# Designing a minibinder against a HEPN AbiU2-like protein

The target is a HEPN AbiU2-like domain-containing protein from Xanthomarina spongicola.

Target sequence: MIEYLNSYDKLIESTRSLIQTFKAFPKIFKEEKHHKFHKFFDKALYNILHSLDLVIGMKYLDMSKSINNQVETNYFARVLVITCHEILNDMNKMVGKDLREELVSKIGLKEVEKLDNATKEMNSLRKKHLKKLKDLRNNVIAHKLDNGIVQADIINEIDPKDIYIISNEIWKTQSKFISIYTDLIQKI

Starting minibinder: TLRELERRIKRIKRRLEETDDDDEKLYLKLMLAFVLAEYNYVKAKREMRKSRRRWGVDDDDDDDDD

Co-folded model of the target and the binder:
């Protein structure tokens, strides 16, 4: 039990460290040979910022579930509804046609196909879940009231298991993007 | 695999020790941060299977980061 919490903490710290290191991104890509990848890595940083929020939310949802704390489980499920909605709503095609051809030239078709497949997977998750998440998010925000008792009743409308499933699917897809970014940065 | 990622981490750390170029150091630190994030993701993935079972979610056949 504590070991998986340590794994979450290491992943969170690694992701935060990546964000800090990636903030030097403009300096690395000022060189002419890297200019075409600017947009790709800017989008990558954006997705990594969302991945951090997702992992933190999943950590606390898991913690709350493991100790049978239903109140906290419901709370973190609500937080994750917002996070998952933001991820799926803001996800766009990572690579345009022109950049894709340049990537194929630099790193080979096999690696670019991994990126294509991860993108297809995320688009499928968006199609499958975005409407439900949007409706749930609107209920959480639109029914924000003056007292906690009414807020607690609204919180119970969200099924934590459903949100965990969606969060886990998104997390698995984001992790594929991280693996792809790692391969790409090593080859360009 | 975890073992391949460990080798990549060691290689990048060795390159960081060998270089005096500030721009190359920054690039190598970025590479290292990405590989460490992937390494920790792969280590955490096993624990996530246990989490999925705790939630009553079906087995995940997407276990290809070994």
């Amino acid at each position: 039990m504590i070991e998986y919490l340590n794994s979450y903490d290491k992943l969170i710290e690694s992701t935060r460290s990546l964000i800090q290191t990636f903030k030097a991104f403009p300096k690395i890509f000022k060189e002419e040979k890297h200019h075409k990848f600017h947009k790709f890595f800017d989008k990558a940083l954006y997705n990594i910022l969302h991945s951090l929020d997702l992992v933190i939310g999943m950590k606390y949802l898991d913690m709350s579930k493991s100790i049978n704390n239903q109140v906290e489980t419901n709370y973190f499920a609500r937080v994750l509804v917002i996070t998952c909605h933001e991820i799926l709503n803001d996800m766009n095609k990572m690579v345009g046609k022109d950049l894709r051809e340049e990537l194929v030239s630099k790193i080979g078709l096999k690696e670019v196909e991994k990126l294509d497949n991860a993108t297809k997977e995320m688009n499928s998750l968006r199609k499958k879940h975005l409407k439900k998440l949007k409706d749930l998010r609107n209920n959480v925000i639109a029914h924000k009231l003056d007292n906690g008792i009414v807020q607690a009743d609204i919180i119970n409308e969200i099924d934590p298991k459903d949100i965990y499933i969606i969060s886990n699917e998104i997390w698995k897809t984001q992790s594929k993007f991280i693996s792809i970014y790692t391969d790409l940065i090593q080859k360009i | 695999t975890l073992r391949e990622l460990e080798r990549r981490i060691k290689r990048i750390k060795r390159r960081l020790e060998e270089t005096d170029d500030d721009d190359e150091k920054l690039y190598l630190k970025l590479m290292l941060a990405f590989v460490l994030a992937e390494y920790n993701y792969v280590k955490a993935k096993r624990e996530m299977r246990k989490s999925r079972r705790r939630w009553g979610v079906d087995d995940d056949d997407d276990d290809d980061d070994d």

All structures and binding effects described here are computed predictions rather than laboratory measurements.

## Trial 1: Y41F

Modeling suggests that with Y41F the binder gains affinity over the starting design. Binder Y41, on the second helix, lies against target L11, W171 and S175. Phenylalanine keeps L11 and trades the others for I48, S51, L52 and I178. Losing the hydroxyl probably lets the ring settle among these mostly nonpolar side chains. This design becomes the baseline, the best so far and the starting point for further replacements.

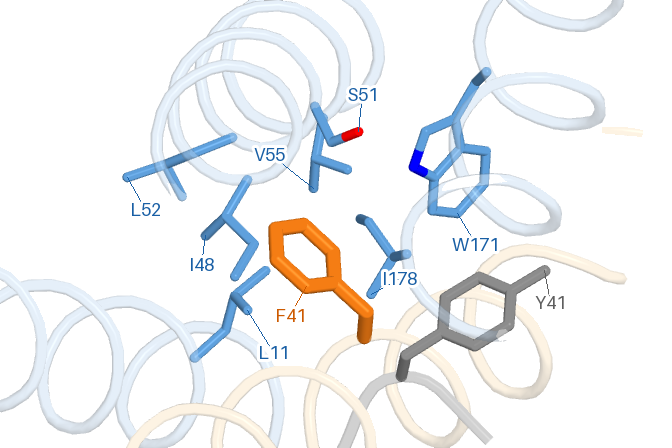
Y41F near target L11, I48, L52 and I178, with the old side chain gray, the new one orange and target residues blue. Throughout, dashed lines are the polar contacts of just the one model drawn; a bond that most other predictions lack is treated as absent in the text.

## Trial 2: L30R/F34V

The L30R/F34V variant is expected to lose affinity. Binder L30 gives up target T21, F22 and F41, and arginine reaches only I28. At binder position 34, valine touches T21 and T182 instead of the phenylalanine's broad patch of target L18, F41, A44, I48 and I185. The binder also shifts on the target. Either the new charge or the missing ring could spoil this hydrophobic packing.

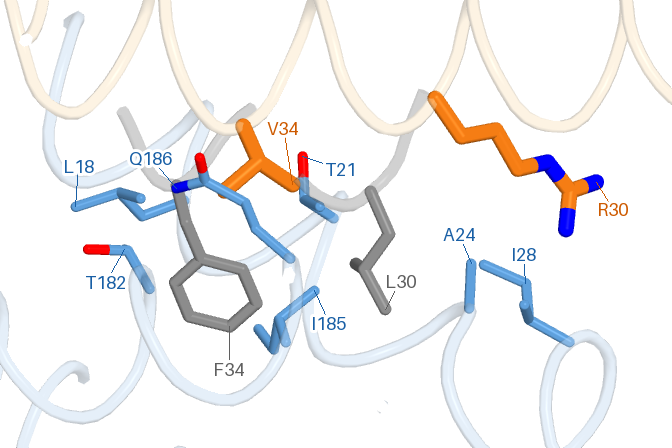
L30R/F34V with target L18, T21, I28, T182 and I185.

## Trial 3: L36M/E38K

Predicted binding drops with L36M/E38K. Binder L36 only grazes target S14, and methionine finds no lasting partner. Binder E38 hydrogen-bonds to target S179 and T182, whereas lysine forms a salt bridge with target D183, which binder R8 then loses. The new charge pair may simply displace an existing one while sacrificing the hydrogen bonds.

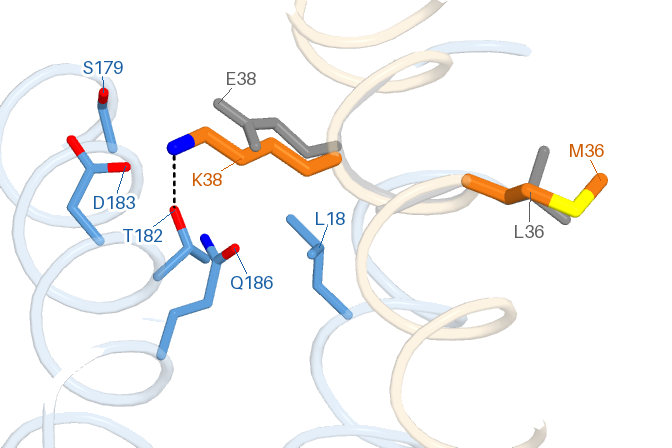
L36M/E38K near target S179, T182 and D183, with the old binder laid onto the new pose.

## Trial 4: R8K/V35G

With R8K/V35G, the modeled binder grips the target less well and shifts position. R8, on the binder's first helix, forms a salt bridge with target D183 and rests against Q186; lysine merely brushes Q186. Binder V35 has little contact to lose, but glycine tends to destabilize a helix, so either replacement could be responsible.

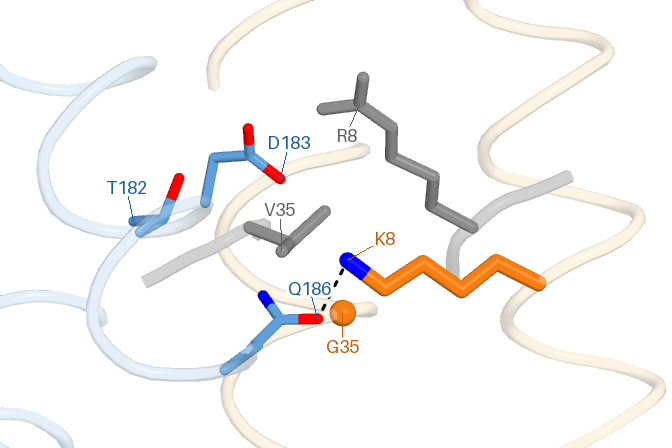
R8K/V35G beside target T182, D183 and Q186.

## Trial 5: M31E

For M31E, the prediction is weaker binding than the baseline. Binder M31 lies against target I185 and Q186, and glutamate keeps only I185. Nearby, binder L30 loses target F22. A carboxylate is costly to shield from water and finds no compensating charge here, which may explain the preference for methionine.

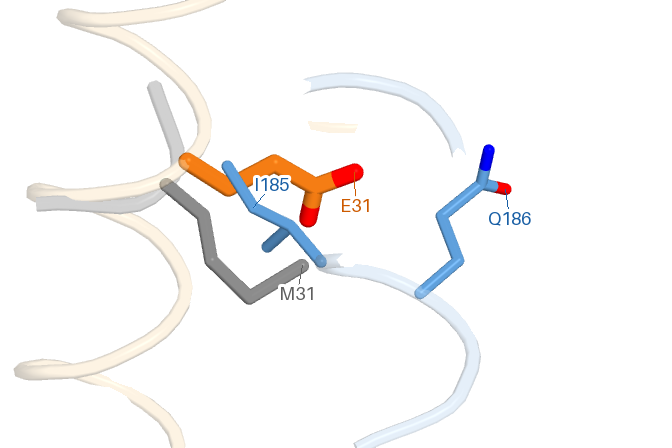
M31E next to target I185 and Q186.

## Trial 6: L26F/E38Q/K45Q

Modeling suggests that L26F/E38Q/K45Q costs the binder a great deal of affinity. Phenylalanine at binder position 26 keeps target I28 but loses F25. Binder Q38 preserves the hydrogen bonds to target S179 and T182 but leaves I178, while binder Q45 stays on target W171 and adds a hydrogen bond to S175. Binder F41 also loses target I48 and L52. These modest changes do not clearly explain so large a drop.

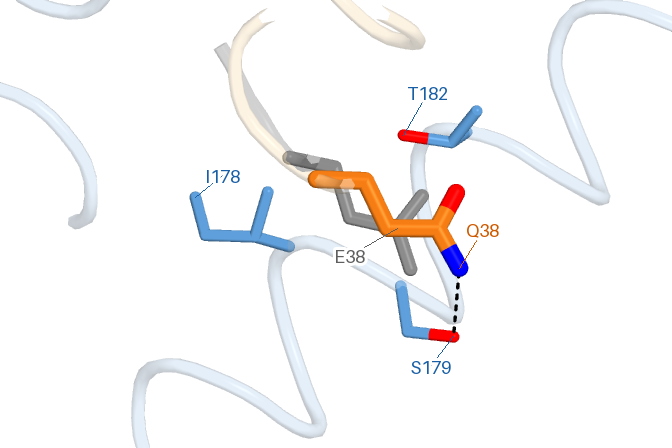
E38Q with target I178, S179 and T182.

## Trial 7: D23V/A37V

The D23V/A37V variant is predicted to gain affinity. Binder A37 touches only target I48, while valine also reaches S14 and L18, plausibly filling spare room. Binder D23 has a salt bridge to target K33 but sits near the like-charged target E31. Valine removes both interactions and only skims target K27 and I28. Either replacement could carry the gain, and both enter the baseline.

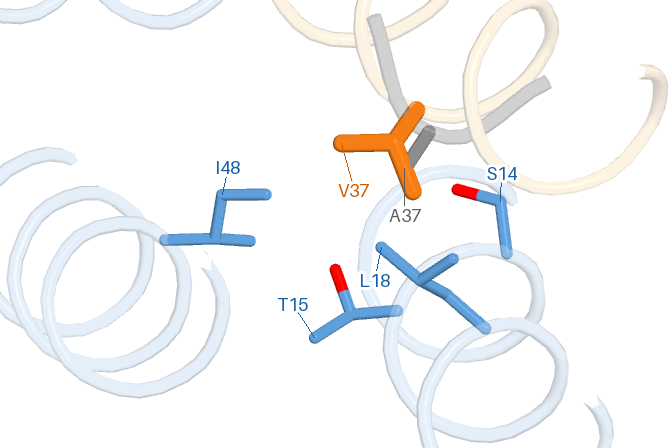
A37V among target S14, T15, L18 and I48.

## Trial 8: E47Y/W55N

Given E47Y/W55N, computed binding falls. Tyrosine at binder position 47 touches target E3 and S7 but loses the glutamate's hydrogen bond to S7. Binder W55 spreads across target L61, D62, K65, P160, K161 and Y164. Asparagine hydrogen-bonds to D62 and K65 and still touches Y164, but is probably too small to stand in for the whole indole ring.

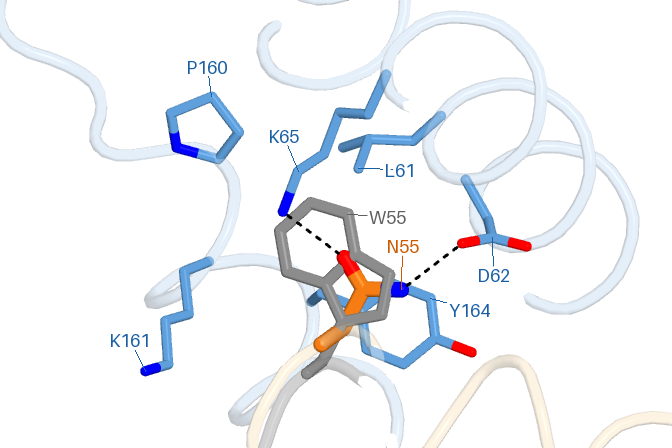
W55N with target L61, D62, K65, P160, K161 and Y164.

## Trial 9: V37N/E38G

With V37N/E38G, the binder's predicted grip is much worse. Binder N37 makes hydrogen bonds to target S14 and T15 but loses the valine's contact with I48. Glycine at binder position 38 abandons the hydrogen bonds to target S179 and T182 and may loosen the helix. The new polar contacts apparently cannot offset the combined losses.

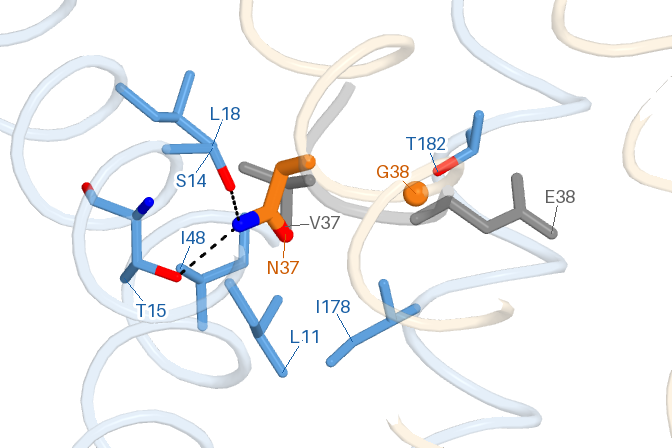
V37N/E38G near target S14, T15, L18, I48 and T182.

## Trial 10: F34W/E38D

The prediction for F34W/E38D is binding far below the baseline. Tryptophan at binder position 34 adds target A44, I48 and I178 but loses target F41, and binder L30 loses target I28 and I185. The shorter D38 of the binder still hydrogen-bonds to target T182 but no longer reaches S179. Crowding by the larger ring and the acid's shorter reach are both possible causes.

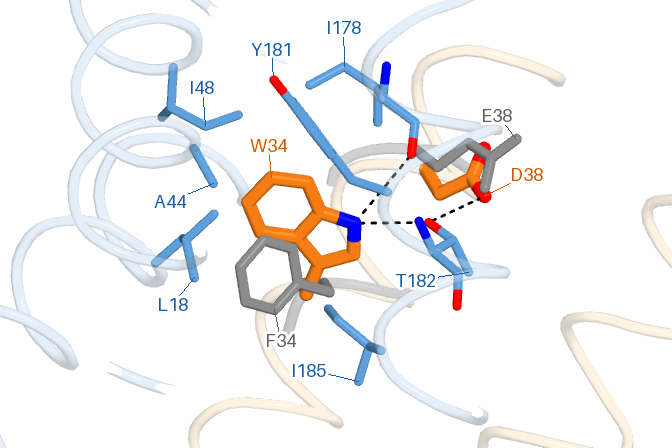
F34W/E38D with target L18, A44, I48, I178 and T182.

## Trial 11: F41W/E47R

Modeling indicates that the binder loses affinity upon F41W/E47R. Binder W41 gains target Q174 and a hydrogen bond to S175 but leaves L52. Binder R47 exchanges the hydrogen bond to target S7 for a salt bridge with E3. Like the original tyrosine, tryptophan meets S175 and misses L52, hinting that phenylalanine fits better, although R47 may share the blame.

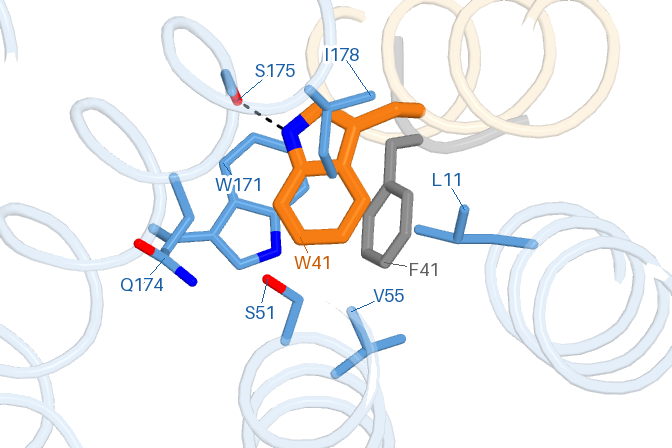
F41W among target L11, V55, W171, S175 and I178.

## Trial 12: R8K/L26I/A44G

The R8K/L26I/A44G variant is expected to bind more weakly. This time binder K8 keeps the salt bridge with target D183. Binder I26 retains target I28 but loses A24 and K27. Binder A44 makes only glancing contact with target S7, L11 and W171, and glycine loses L11. Reduced packing and a more flexible helix may both contribute.

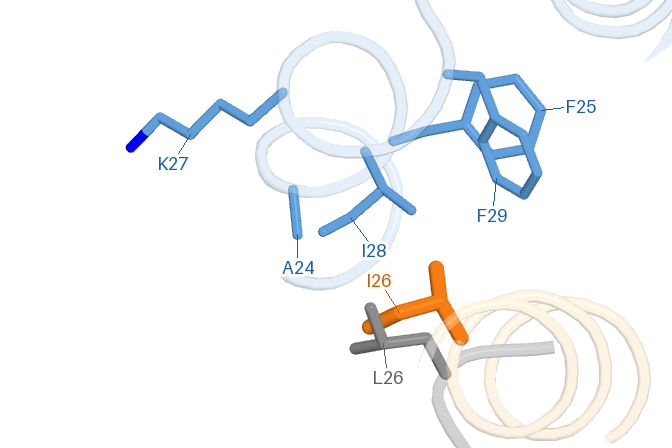
L26I beside target A24, K27 and I28.

## Trial 13: E47Y

With E47Y alone, predicted binding declines. The binder's tyrosine lies against target E3, Y4 and S7, but the hydrogen bond to S7 disappears, and binder F41 loses target L52. Every replacement tried so far at position 47 loses that hydrogen bond, suggesting that it is worth more than the added surface contact.

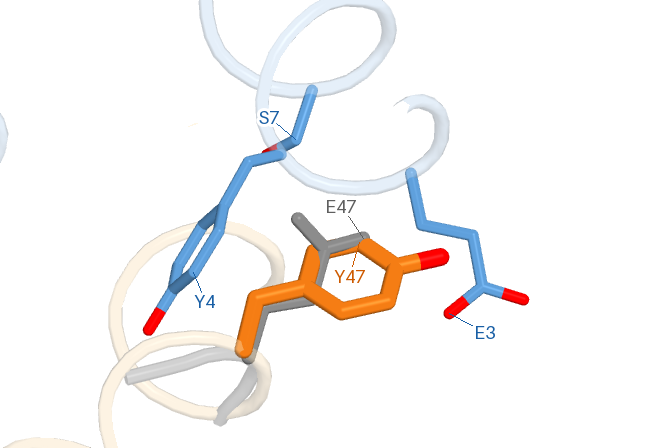
E47Y with target E3, Y4 and S7.

## Trial 14: R8F/L26F/N40R

With R8F/L26F/N40R, the modeled binder holds the target far less tightly. Binder F8 touches target T182 and Q186 but cannot form the salt bridge with D183. Binder F26 gains target T21, F25 and F29, while binder L30 loses target I28 and I185. Binder R40 gives up the asparagine's hydrogen bonds to target S14 and the K10 backbone, and brings a positive charge next to K10. Repulsion and lost polar contacts plausibly outweigh the new packing.

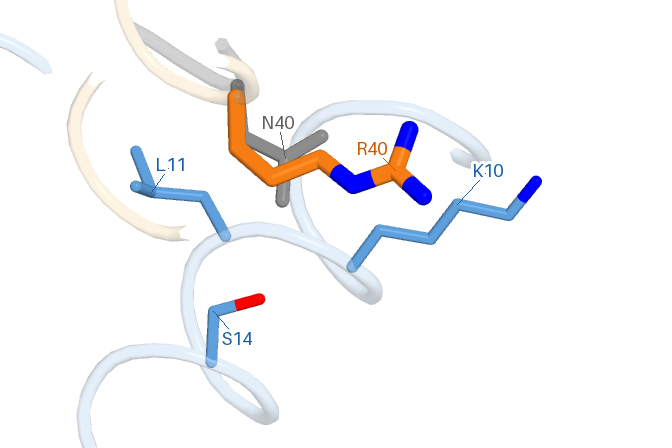
N40R near target K10, L11 and S14.

## Trial 15: L26M/N40D/A44L

For L26M/N40D/A44L, predicted binding improves on the baseline. Where binder A44 makes only light contact, leucine nestles against target Y4, S7, Y8, V55 and W171, apparently filling a hollow. Binder D40 loses the hydrogen bond to the target K10 backbone but keeps the one to S14, and its charge should suit that lysine. Binder M26 holds target I28 and trades A24 and K27 for F25. The contributions cannot be separated, and all three replacements join the baseline.

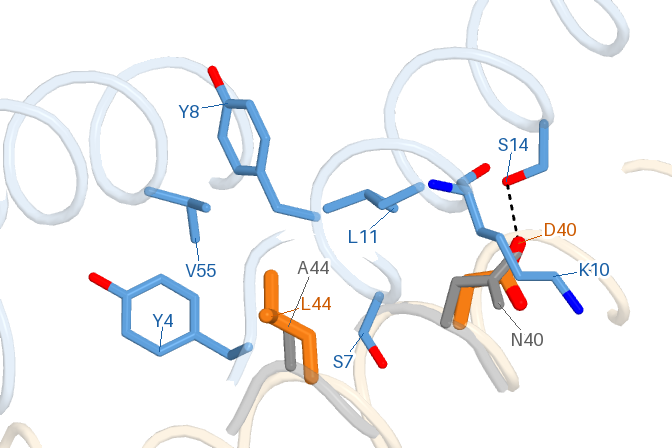
N40D/A44L with target Y4, S7, Y8, K10, S14 and V55.

## Trial 16: R8Y/Y27F/M48P

Modeling points to a large loss of affinity upon R8Y/Y27F/M48P. Binder Y8 lacks the salt bridge with target D183. Binder F27 still touches target H34 and F41 but loses I28, F37 and the hydrogen bond to H34. Binder M48 rests on target Y4, M58 and W171, whereas proline scarcely reaches Y4. Proline also lacks the backbone NH that a helix relies on, making it a likely contributor.

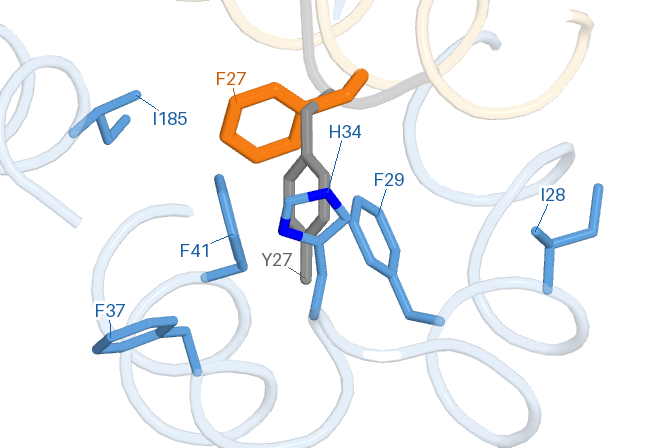
Y27F beside target I28, H34, F37 and F41.

## Trial 17: T1R/V42N

The T1R/V42N variant is predicted to keep roughly the baseline's affinity. Binder T1 has no steady partner, while arginine gains a hydrogen bond to target S179 and a salt bridge with D183. Binder position 42 makes no lasting contact with either side chain. Bonds from a mobile chain end may be worth little, or may be offset by binder Y27 losing target H34 and F41. The baseline stays unchanged.

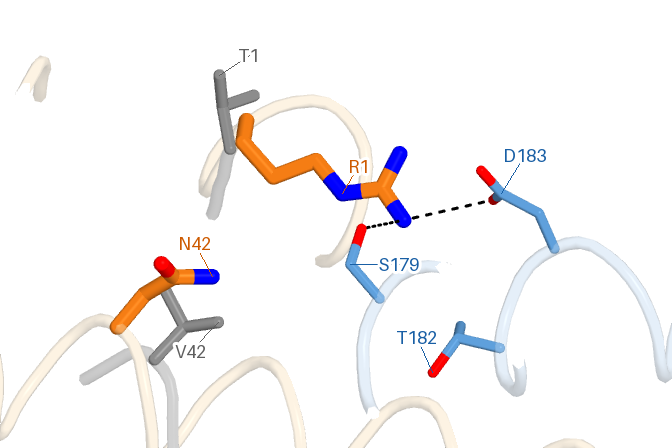
T1R/V42N with target S179, T182 and D183.

## Trial 18: I12L/Y27F/D63F

Given I12L/Y27F/D63F, computed binding stays about level. Binder L12 loses the isoleucine's faint contact with target Q186, and F63, in the binder's tail, gains target K172. Binder F27 again lacks the hydrogen bond to target H34 but lies against target I28, F29 and F41. Y27F can therefore be tolerated, which points toward R8Y or M48P in trial 16, unless the other replacements here mask a cost. None is carried forward.

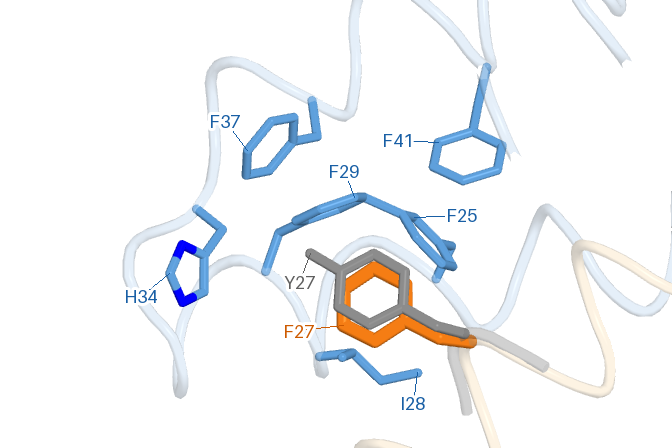
Y27F among target I28, F29, H34 and F41.

## The final design

The best design comes from trial 15 and carries D23V/L26M/A37V/N40D/Y41F/A44L. It is predicted to bind far better than the starting design, with a confidently modeled interface.

Final sequence: TLRELERRIKRIKRRLEETDDDVEKMYLKLMLAFVLVEYDFVKLKREMRKSRRRWGVDDDDDDDDD

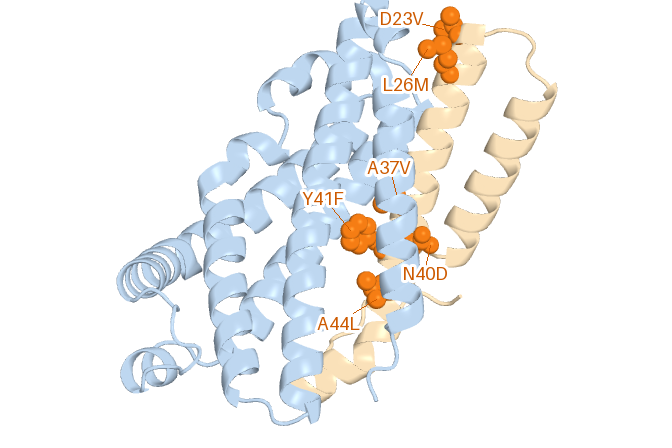
The final complex, with the target pale blue, the binder pale orange and side chains that differ from the start as orange spheres.

## What this target wants from a binder

The predictions favor a continuous hydrophobic face on the binder's second helix, with each side chain sized to its site. The clearest case is phenylalanine at binder position 41, against target L11, I48, L52 and I178. Other preferences rest largely on combined replacements and are less certain: valine at binder position 37 beside target L18 and I48, leucine at 44 against target Y8, V55 and W171, and methionine at 26 by target F25 and I28. Binder L30, M31 and F34 cover the patch around target L18, F22 and I185, while binder M48 and W55 extend the interface to target M58 and Y164.

Among polar contacts, the predictions favor binder E38 bonding to target S179 and T182, E47 bonding to target S7, R8 pairing with target D183, and an aspartate or asparagine at 40 bonding to target S14.

They disfavor glycine or proline in the binding helix, charged replacements at binder positions 30 and 31, a positive charge beside target K10, and tryptophan at binder positions 34 or 41. Extra contacts at the binder's ends bring no clear predicted gain in the combinations tried.